# Fitting an antibody to a Kocuria zinc-finger protein

How does one binding surface accommodate both charged carboxylates and greasy leucines and prolines? That is the problem posed by this site on a transcription factor zinc-finger domain-containing protein from Kocuria.

Target sequence, possibly a single domain: MNPDECPACDTGVLATWQVNATNETIRVCDECDGVWEATDELPGPPLTTIEQFLLLRSRPPLWSELHRLDEAPAS

Starting antibody Fv: VH: EVQLVQSGAEVKEPGSSVKVSCKASGGTFSNYYISWVRQAPGQGLEWMGVILPIRGTANYAQKFQGRVTITADESTTTVYMELSSLRSDDTALYYCARNPPPSLSGGRNKPYDAPWGQGTLVTVSS VL: AIRMTQSPSSLSASVGDRVTITCRASQSIYSFLNWYQQKPGKAPKVLIYGASNLQSGVPSRFSGSGSGTDFTLTISRLQPEDFATYYCQQDYLLPLSFGGGTKVEIK

Here is the predicted structure of the unmutated complex.
């Protein structure tokens, strides 16, 4: 419970995603869009937002650029 | 509230280099990217490049590739833009700017500040 | 790079007029479009982000609409302080790019 709580906004939950183009594994908050890389310490500030993270990898800032790795919501 | 304060105006000779500073204060710095944008007299806005300070990762518009270097110093919360091989058509007002808030998840807890620096006039004598 | 075509390049209007400025992208940018206002001698400021979201402190007479390639900034009742140059800007892909600007002048 507490390990998945977003340390930046206190209201969101971190989920684990993989970047389709690069295969990087990241954690993303579902409320503030904060991104932590696998090596980033928690609790701590996010590296950046998912939009900026994708842009700097020359990818559009779209959820379709990622797929979820942890327990995905039922489809 | 984040504020961006830039270094003062410069007059340069053709062929020289200029390094403009952009100091952030009053908020988070390292995890939002900062763009550099210039505006020649009477002209529109021209994007030059961007940096993410926490990683020092920069990306440049192709027009400036090879002449521009953007760096960050986290200890002083300052971003630098250096433009080399100056020409008279590099005379412009140079701005640093933080990008607008991200919007993918609806963004209620996201920062809304997207400040611009006051601008630094660089004049290249002809 | 994504080209942003802004029109008109200038317009003349009276206080109280409804003003519409358009911005067209060379490919779909979804809703990753920002609008800026710049007054003479000042740095630009954000009016609208994400095509339609009003920045804090910006009067409600400003509104943005559109998605994909065609975007509109509307000022419903032009005020004296609104005479300025307006720019659209995409943040969908690097390199970022601005429209050419629209100067709104007193008629």

HC and LC mark the antibody's heavy and light chains, each numbered sequentially. All structures and outcomes here are model predictions, untested by experiment. Each round modifies, and is compared with, the best design so far.

## Acidic patches and their hydrophobic neighbors

What happens with HC K110P + LC Y30L, where the lysine forms salt bridges with target D33 and E51 and the tyrosine touches target L62? The pair is predicted to be damaging. No reliable pose emerges; lost charge pairing or a smaller contact surface could contribute.

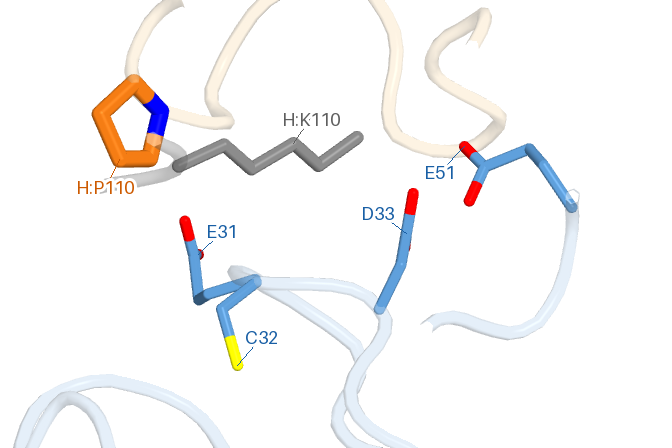
HC K110P near target D33 and E51, with the old side chain gray, the new one orange and target residues blue. In every panel, a dashed line is a polar contact in that particular model; the text counts only contacts that most of the models share.

HC R55 pairs with target E37 and D40 and rests on L47, while HC N109 has no steady partner; how does HC R55Y + N109Q fare? It is predicted to destabilize the complex greatly. The binding mode becomes uncertain, plausibly because tyrosine cannot balance the acids.

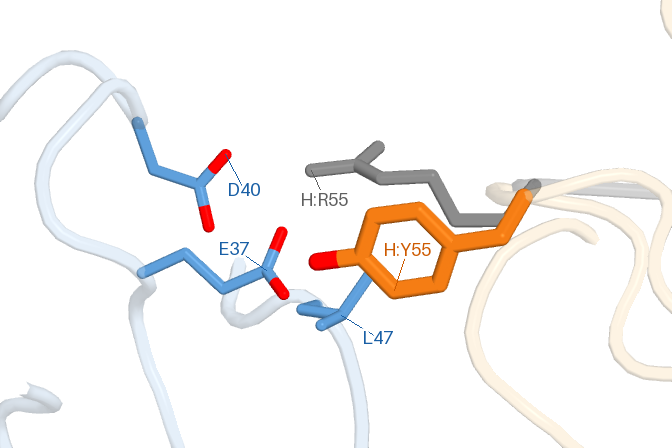
HC R55Y overlaid on the earlier pose, with target E37, D40 and L47.

What about HC L104Q + G107L + N109S, where only the leucine has steady contacts, with target E51, P61 and W63? The prediction is damaging. The antibody cannot be placed confidently, and polar glutamine may suit that largely nonpolar patch poorly.

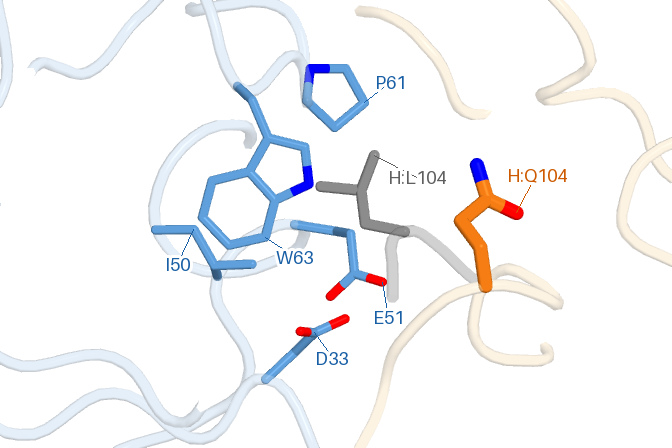
HC L104Q near target E51, P61 and W63.

How does HC I54E + LC Y92W do, replacing residues that lie against target L47 and P60–L62, respectively? Severe destabilization is predicted. No dependable pose explains it, though glutamate could be unwelcome near a leucine and the target's acids.

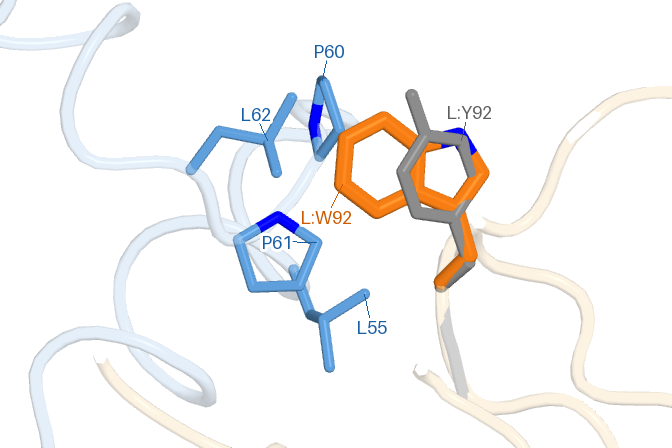
LC Y92W overlaid on the earlier pose, with target P60, P61 and L62.

## The helix face and the proline loop

HC Y32 touches target T49, and HC Y33 touches Q52 and L55; what follows from HC Y32D + Y33T? The pair is predicted to be tolerated, and the starting design stays. Both new residues hydrogen-bond to target Q52 and the threonine reaches L56, perhaps offsetting lost aromatic packing.

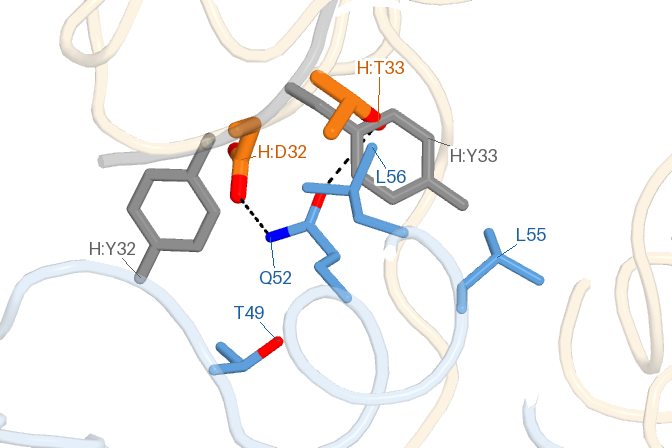
HC Y32D + Y33T near target T49, Q52, L55 and L56.

What of HC Y33T + R55F + LC L93D, which alters the residues meeting target Q52 and L55, E37 and D40, and R59 and P60, respectively? It is predicted to be very damaging, with no convincing pose. Since HC Y33T appeared in a tolerated pair, suspicion falls on the other mutations.

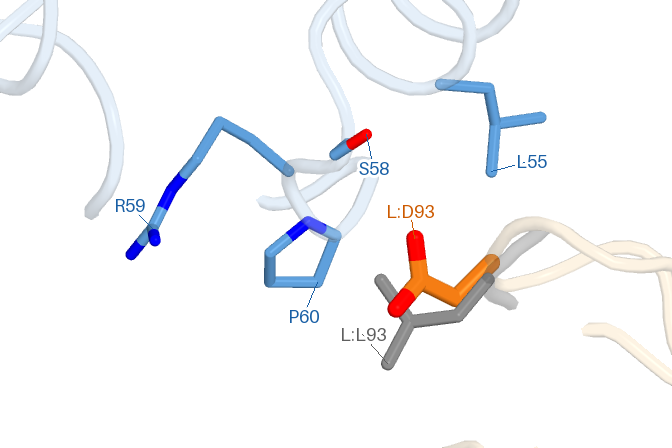
LC L93D overlaid on the earlier pose, with target R59 and P60.

How does HC Y33L + LC Y92F change things, where the tyrosines cover target Q52 and L55, and P60–L62, respectively? It is predicted to stabilize the complex greatly and is carried forward. The leucine keeps a backbone hydrogen bond to target Q52 and packs against L56 instead of L55; phenylalanine retains the loop contacts. Shedding hydroxyls may suit these nonpolar surfaces, but neither mutation is isolated.

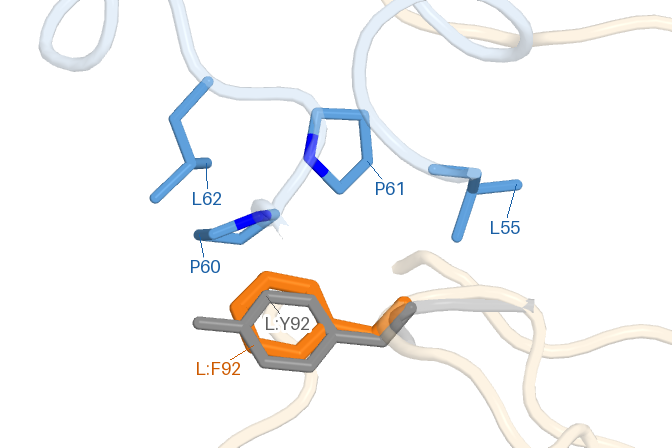
LC Y92F near target P60, P61 and L62.

## The strand and the acidic flanks

HC L52 now touches target L47, T48 and L56, HC R55 holds its acid pair, and HC L104 meets target I50, E51, P61 and W63; what does HC L52Y + R55V + L104S do? Heavy damage is predicted. The pose is unresolved, perhaps because charge pairing and leucine packing are disrupted together.

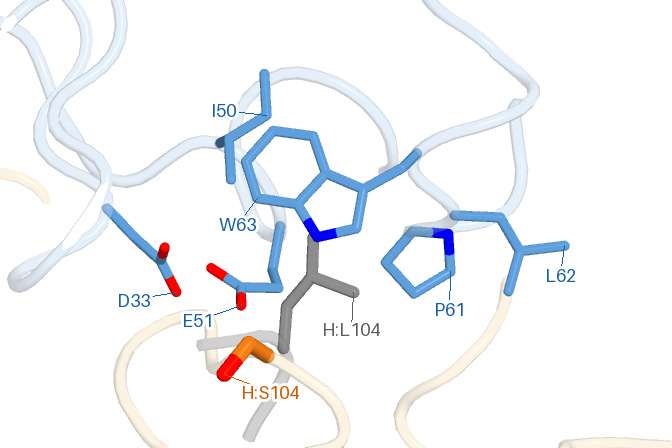
HC L104S overlaid on the earlier pose, with target I50, P61 and W63.

What about HC R55L + LC F92Y, changing the partners of target E37 and D40 and of P60–L62? This is predicted to be strongly destabilizing. The leucine only grazes target L47, while tyrosine keeps the loop contacts. Lost salt bridges are a likely cause, although the restored hydroxyl may also matter.

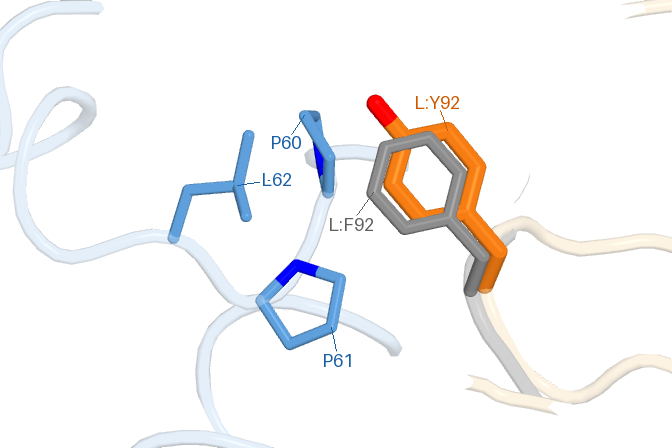
LC F92Y near target P60, P61 and L62.

How does HC R55Q + LC Y30H + F92W fare, changing those same partners and the tyrosine on target L62? It is predicted to be highly damaging. Glutamine hydrogen-bonds to target E37 and tryptophan still covers the loop, but histidine has no steady contact. A neutral hydrogen bond may be a poor substitute for salt bridges.

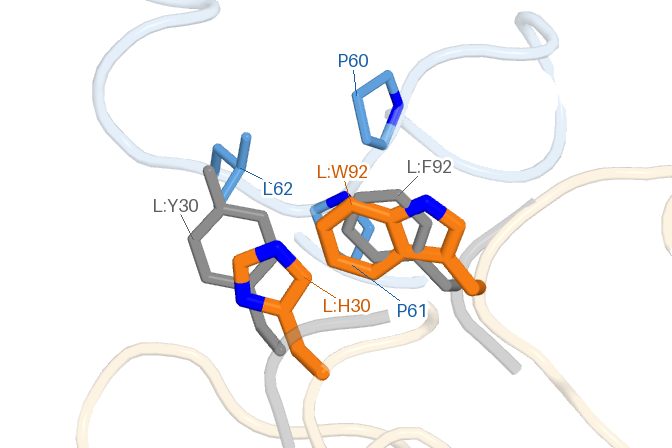
LC Y30H + F92W near target P60, P61 and L62.

HC S105 hydrogen-bonds to target D33, while HC K110 now lacks a steady partner; what comes of HC S105P + K110F? Major destabilization is predicted. Neither new residue engages the target steadily, the pose shifts, and HC R55 loses target D40. Proline has neither serine's hydroxyl nor its backbone NH, which may explain the loss.

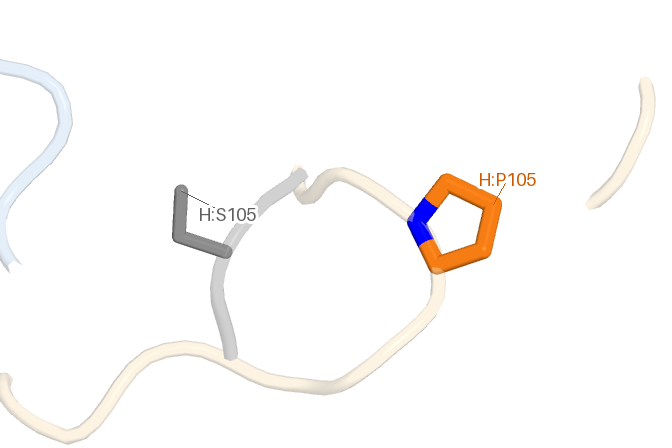
HC S105P with the old binder overlaid on the new pose and no target residue near enough to draw.

What about HC L52T + R108Y + K110I, where the leucine spans target L47, T48 and L56, the arginine pairs with target E31, and the lysine is free? The predicted damage is large. Threonine retains only target L56 and tyrosine skims E31 and C32. Isoleucine's new packing on target A8 and C32 apparently cannot compensate.

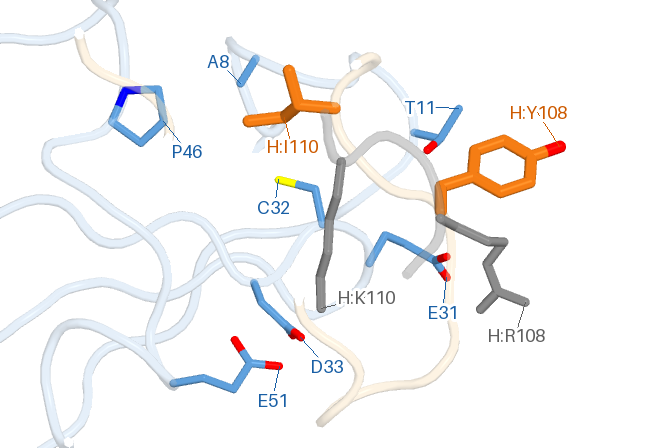
HC R108Y + K110I near target A8, E31 and C32.

What follows from HC L52N + L104F + LC Y30F, at residues touching target L47, T48 and L56, the patch around W63, and L62, respectively? The complex is predicted to be greatly destabilized. Both phenylalanines keep their predecessors' contacts, with HC F104 adding target L62. Asparagine trades its packing for a hydrogen bond to the target L47 backbone, probably a poor exchange.

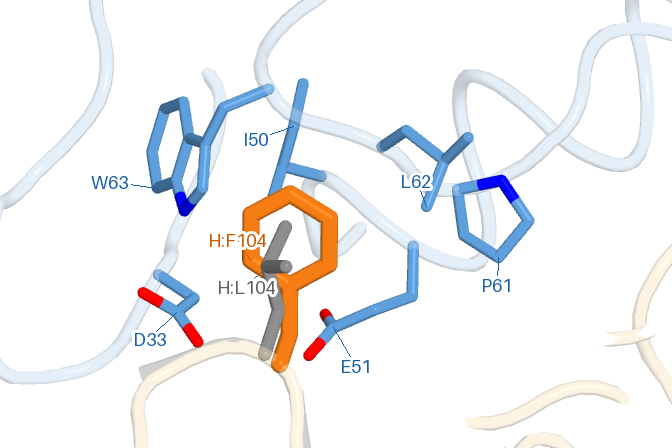
HC L104F near target I50, P61, L62 and W63.

## Around the helix and the loop's edge

HC L33 sits against target Q52 and L56, and LC Y30 against target L62; how does HC L33I + LC Y30E do? It is predicted to be severely damaging. Isoleucine keeps the packing but loses the backbone bond to target Q52. Glutamate hardly reaches target L62, and its charge may be ill suited there.

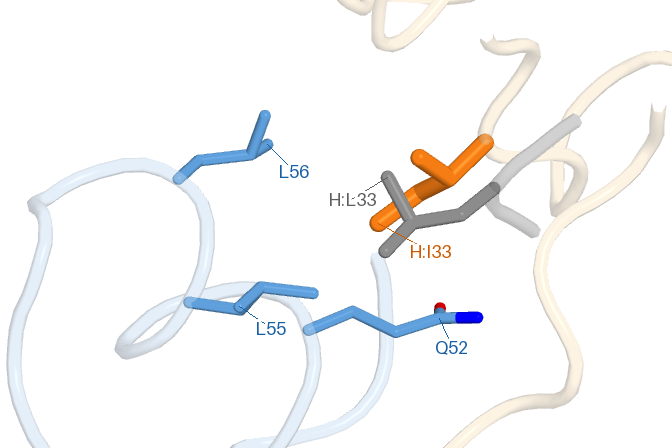
HC L33I near target Q52, L55 and L56.

What about HC L33I + P102V + LC D91M, where the leucine meets target Q52 and L56, the proline touches E51, and the aspartate brushes L55 and P61? The trio is predicted to be advantageous and is carried forward. Isoleucine preserves the leucine's contacts, valine makes a backbone hydrogen bond to target E51, and methionine remains peripheral. Freeing a backbone NH or removing a charge near nonpolar residues could help. The result also points to LC Y30E as the previous round's likelier liability.

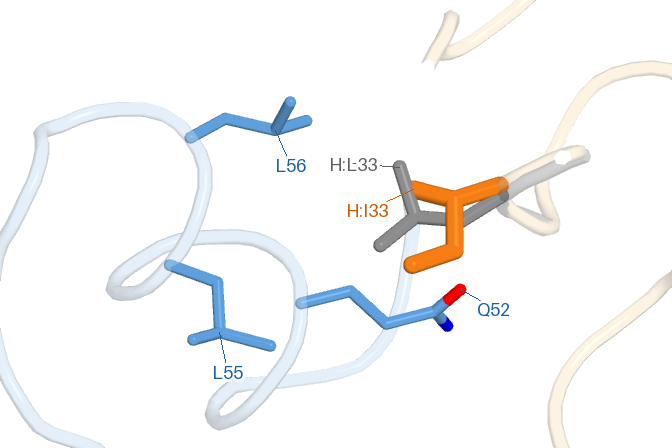
HC L33I near target Q52, L55 and L56.

What does HC V102F + LC M91F do, given valine's backbone bond to target E51 and methionine's light touch on L55 and P61? It is predicted to be tolerated, leaving the best design so far in place. Both rings only graze the target and the backbone bond disappears, suggesting that this bond is dispensable.

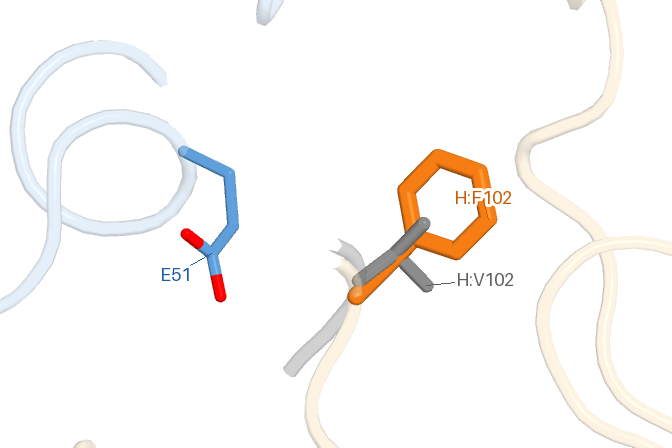
HC V102F near target E51.

And HC V102F + N109K, changing that same partner of target E51 and an asparagine with no steady contact? Little change is predicted, so neither mutation is kept. The backbone bond persists, and lysine touches target C9 and hydrogen-bonds to T11. These outlying contacts seem to add little.

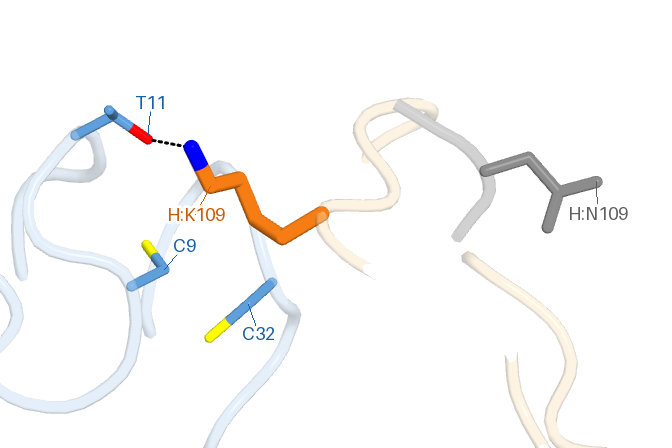
HC N109K near target C9, T11 and C32, with the old binder overlaid on the new pose.

HC Y32 now only brushes target Q52, and LC F32 rests on target P61; how does HC Y32R + LC F32L fare? The pair is predicted to be tolerated and is not retained. Each replacement keeps a similar contact, suggesting neither position demands a ring, while small gains and losses elsewhere may cancel.

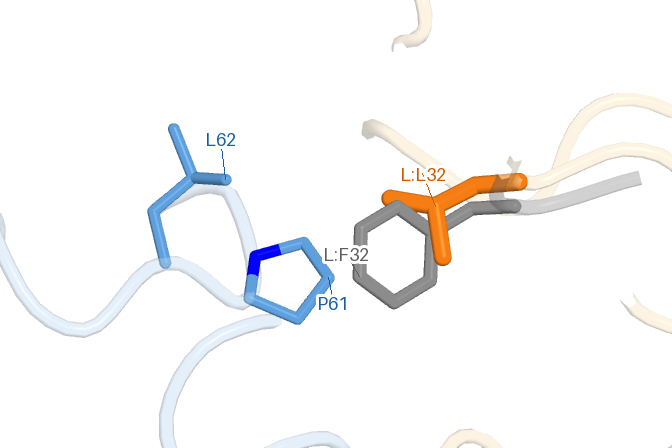
LC F32L near target P61 and L62.

## What the target favors

The best design overall carries HC Y33I + P102V + LC D91M + Y92F. It is predicted to form a much more stable complex than the start, with a confidently modelled interface.

Final sequence: VH: EVQLVQSGAEVKEPGSSVKVSCKASGGTFSNYIISWVRQAPGQGLEWMGVILPIRGTANYAQKFQGRVTITADESTTTVYMELSSLRSDDTALYYCARNPPVSLSGGRNKPYDAPWGQGTLVTVSS VL: AIRMTQSPSSLSASVGDRVTITCRASQSIYSFLNWYQQKPGKAPKVLIYGASNLQSGVPSRFSGSGSGTDFTLTISRLQPEDFATYYCQQMFLLPLSFGGGTKVEIK

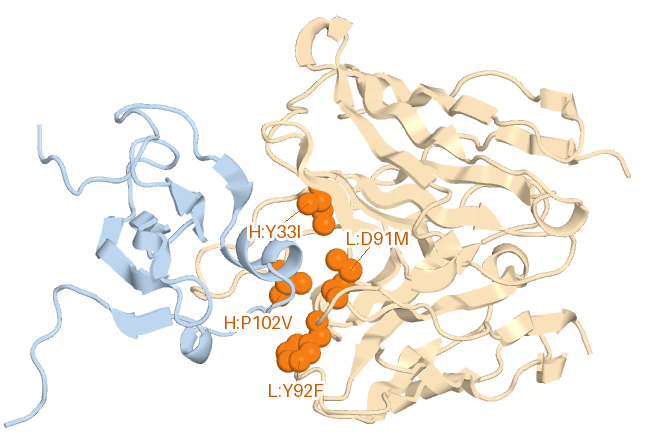
The final complex, with the target pale blue, the binder pale orange and side chains that differ from the start as orange spheres.

The predictions favor polar partners for the acids: HC R55 for target E37 and D40, and HC S105 for target D33. They favor aliphatic side chains on the strand and helix: HC L52 and I54 on target L47, leucine or isoleucine at HC 33 on target Q52 and L56, and HC L104 by target I50, P61 and W63. Along target R59–L62 they favor LC Y30, F92 and L93, while HC 32 and 102 and LC 32 and 91 appear more permissive.

Because mutations always came in groups, individual effects remain inferences. Even so, the predictions argue against removing the charge at HC 55, putting proline at HC 105, making HC 52 or 104 polar, or introducing acids at HC 54, LC 30 or LC 93.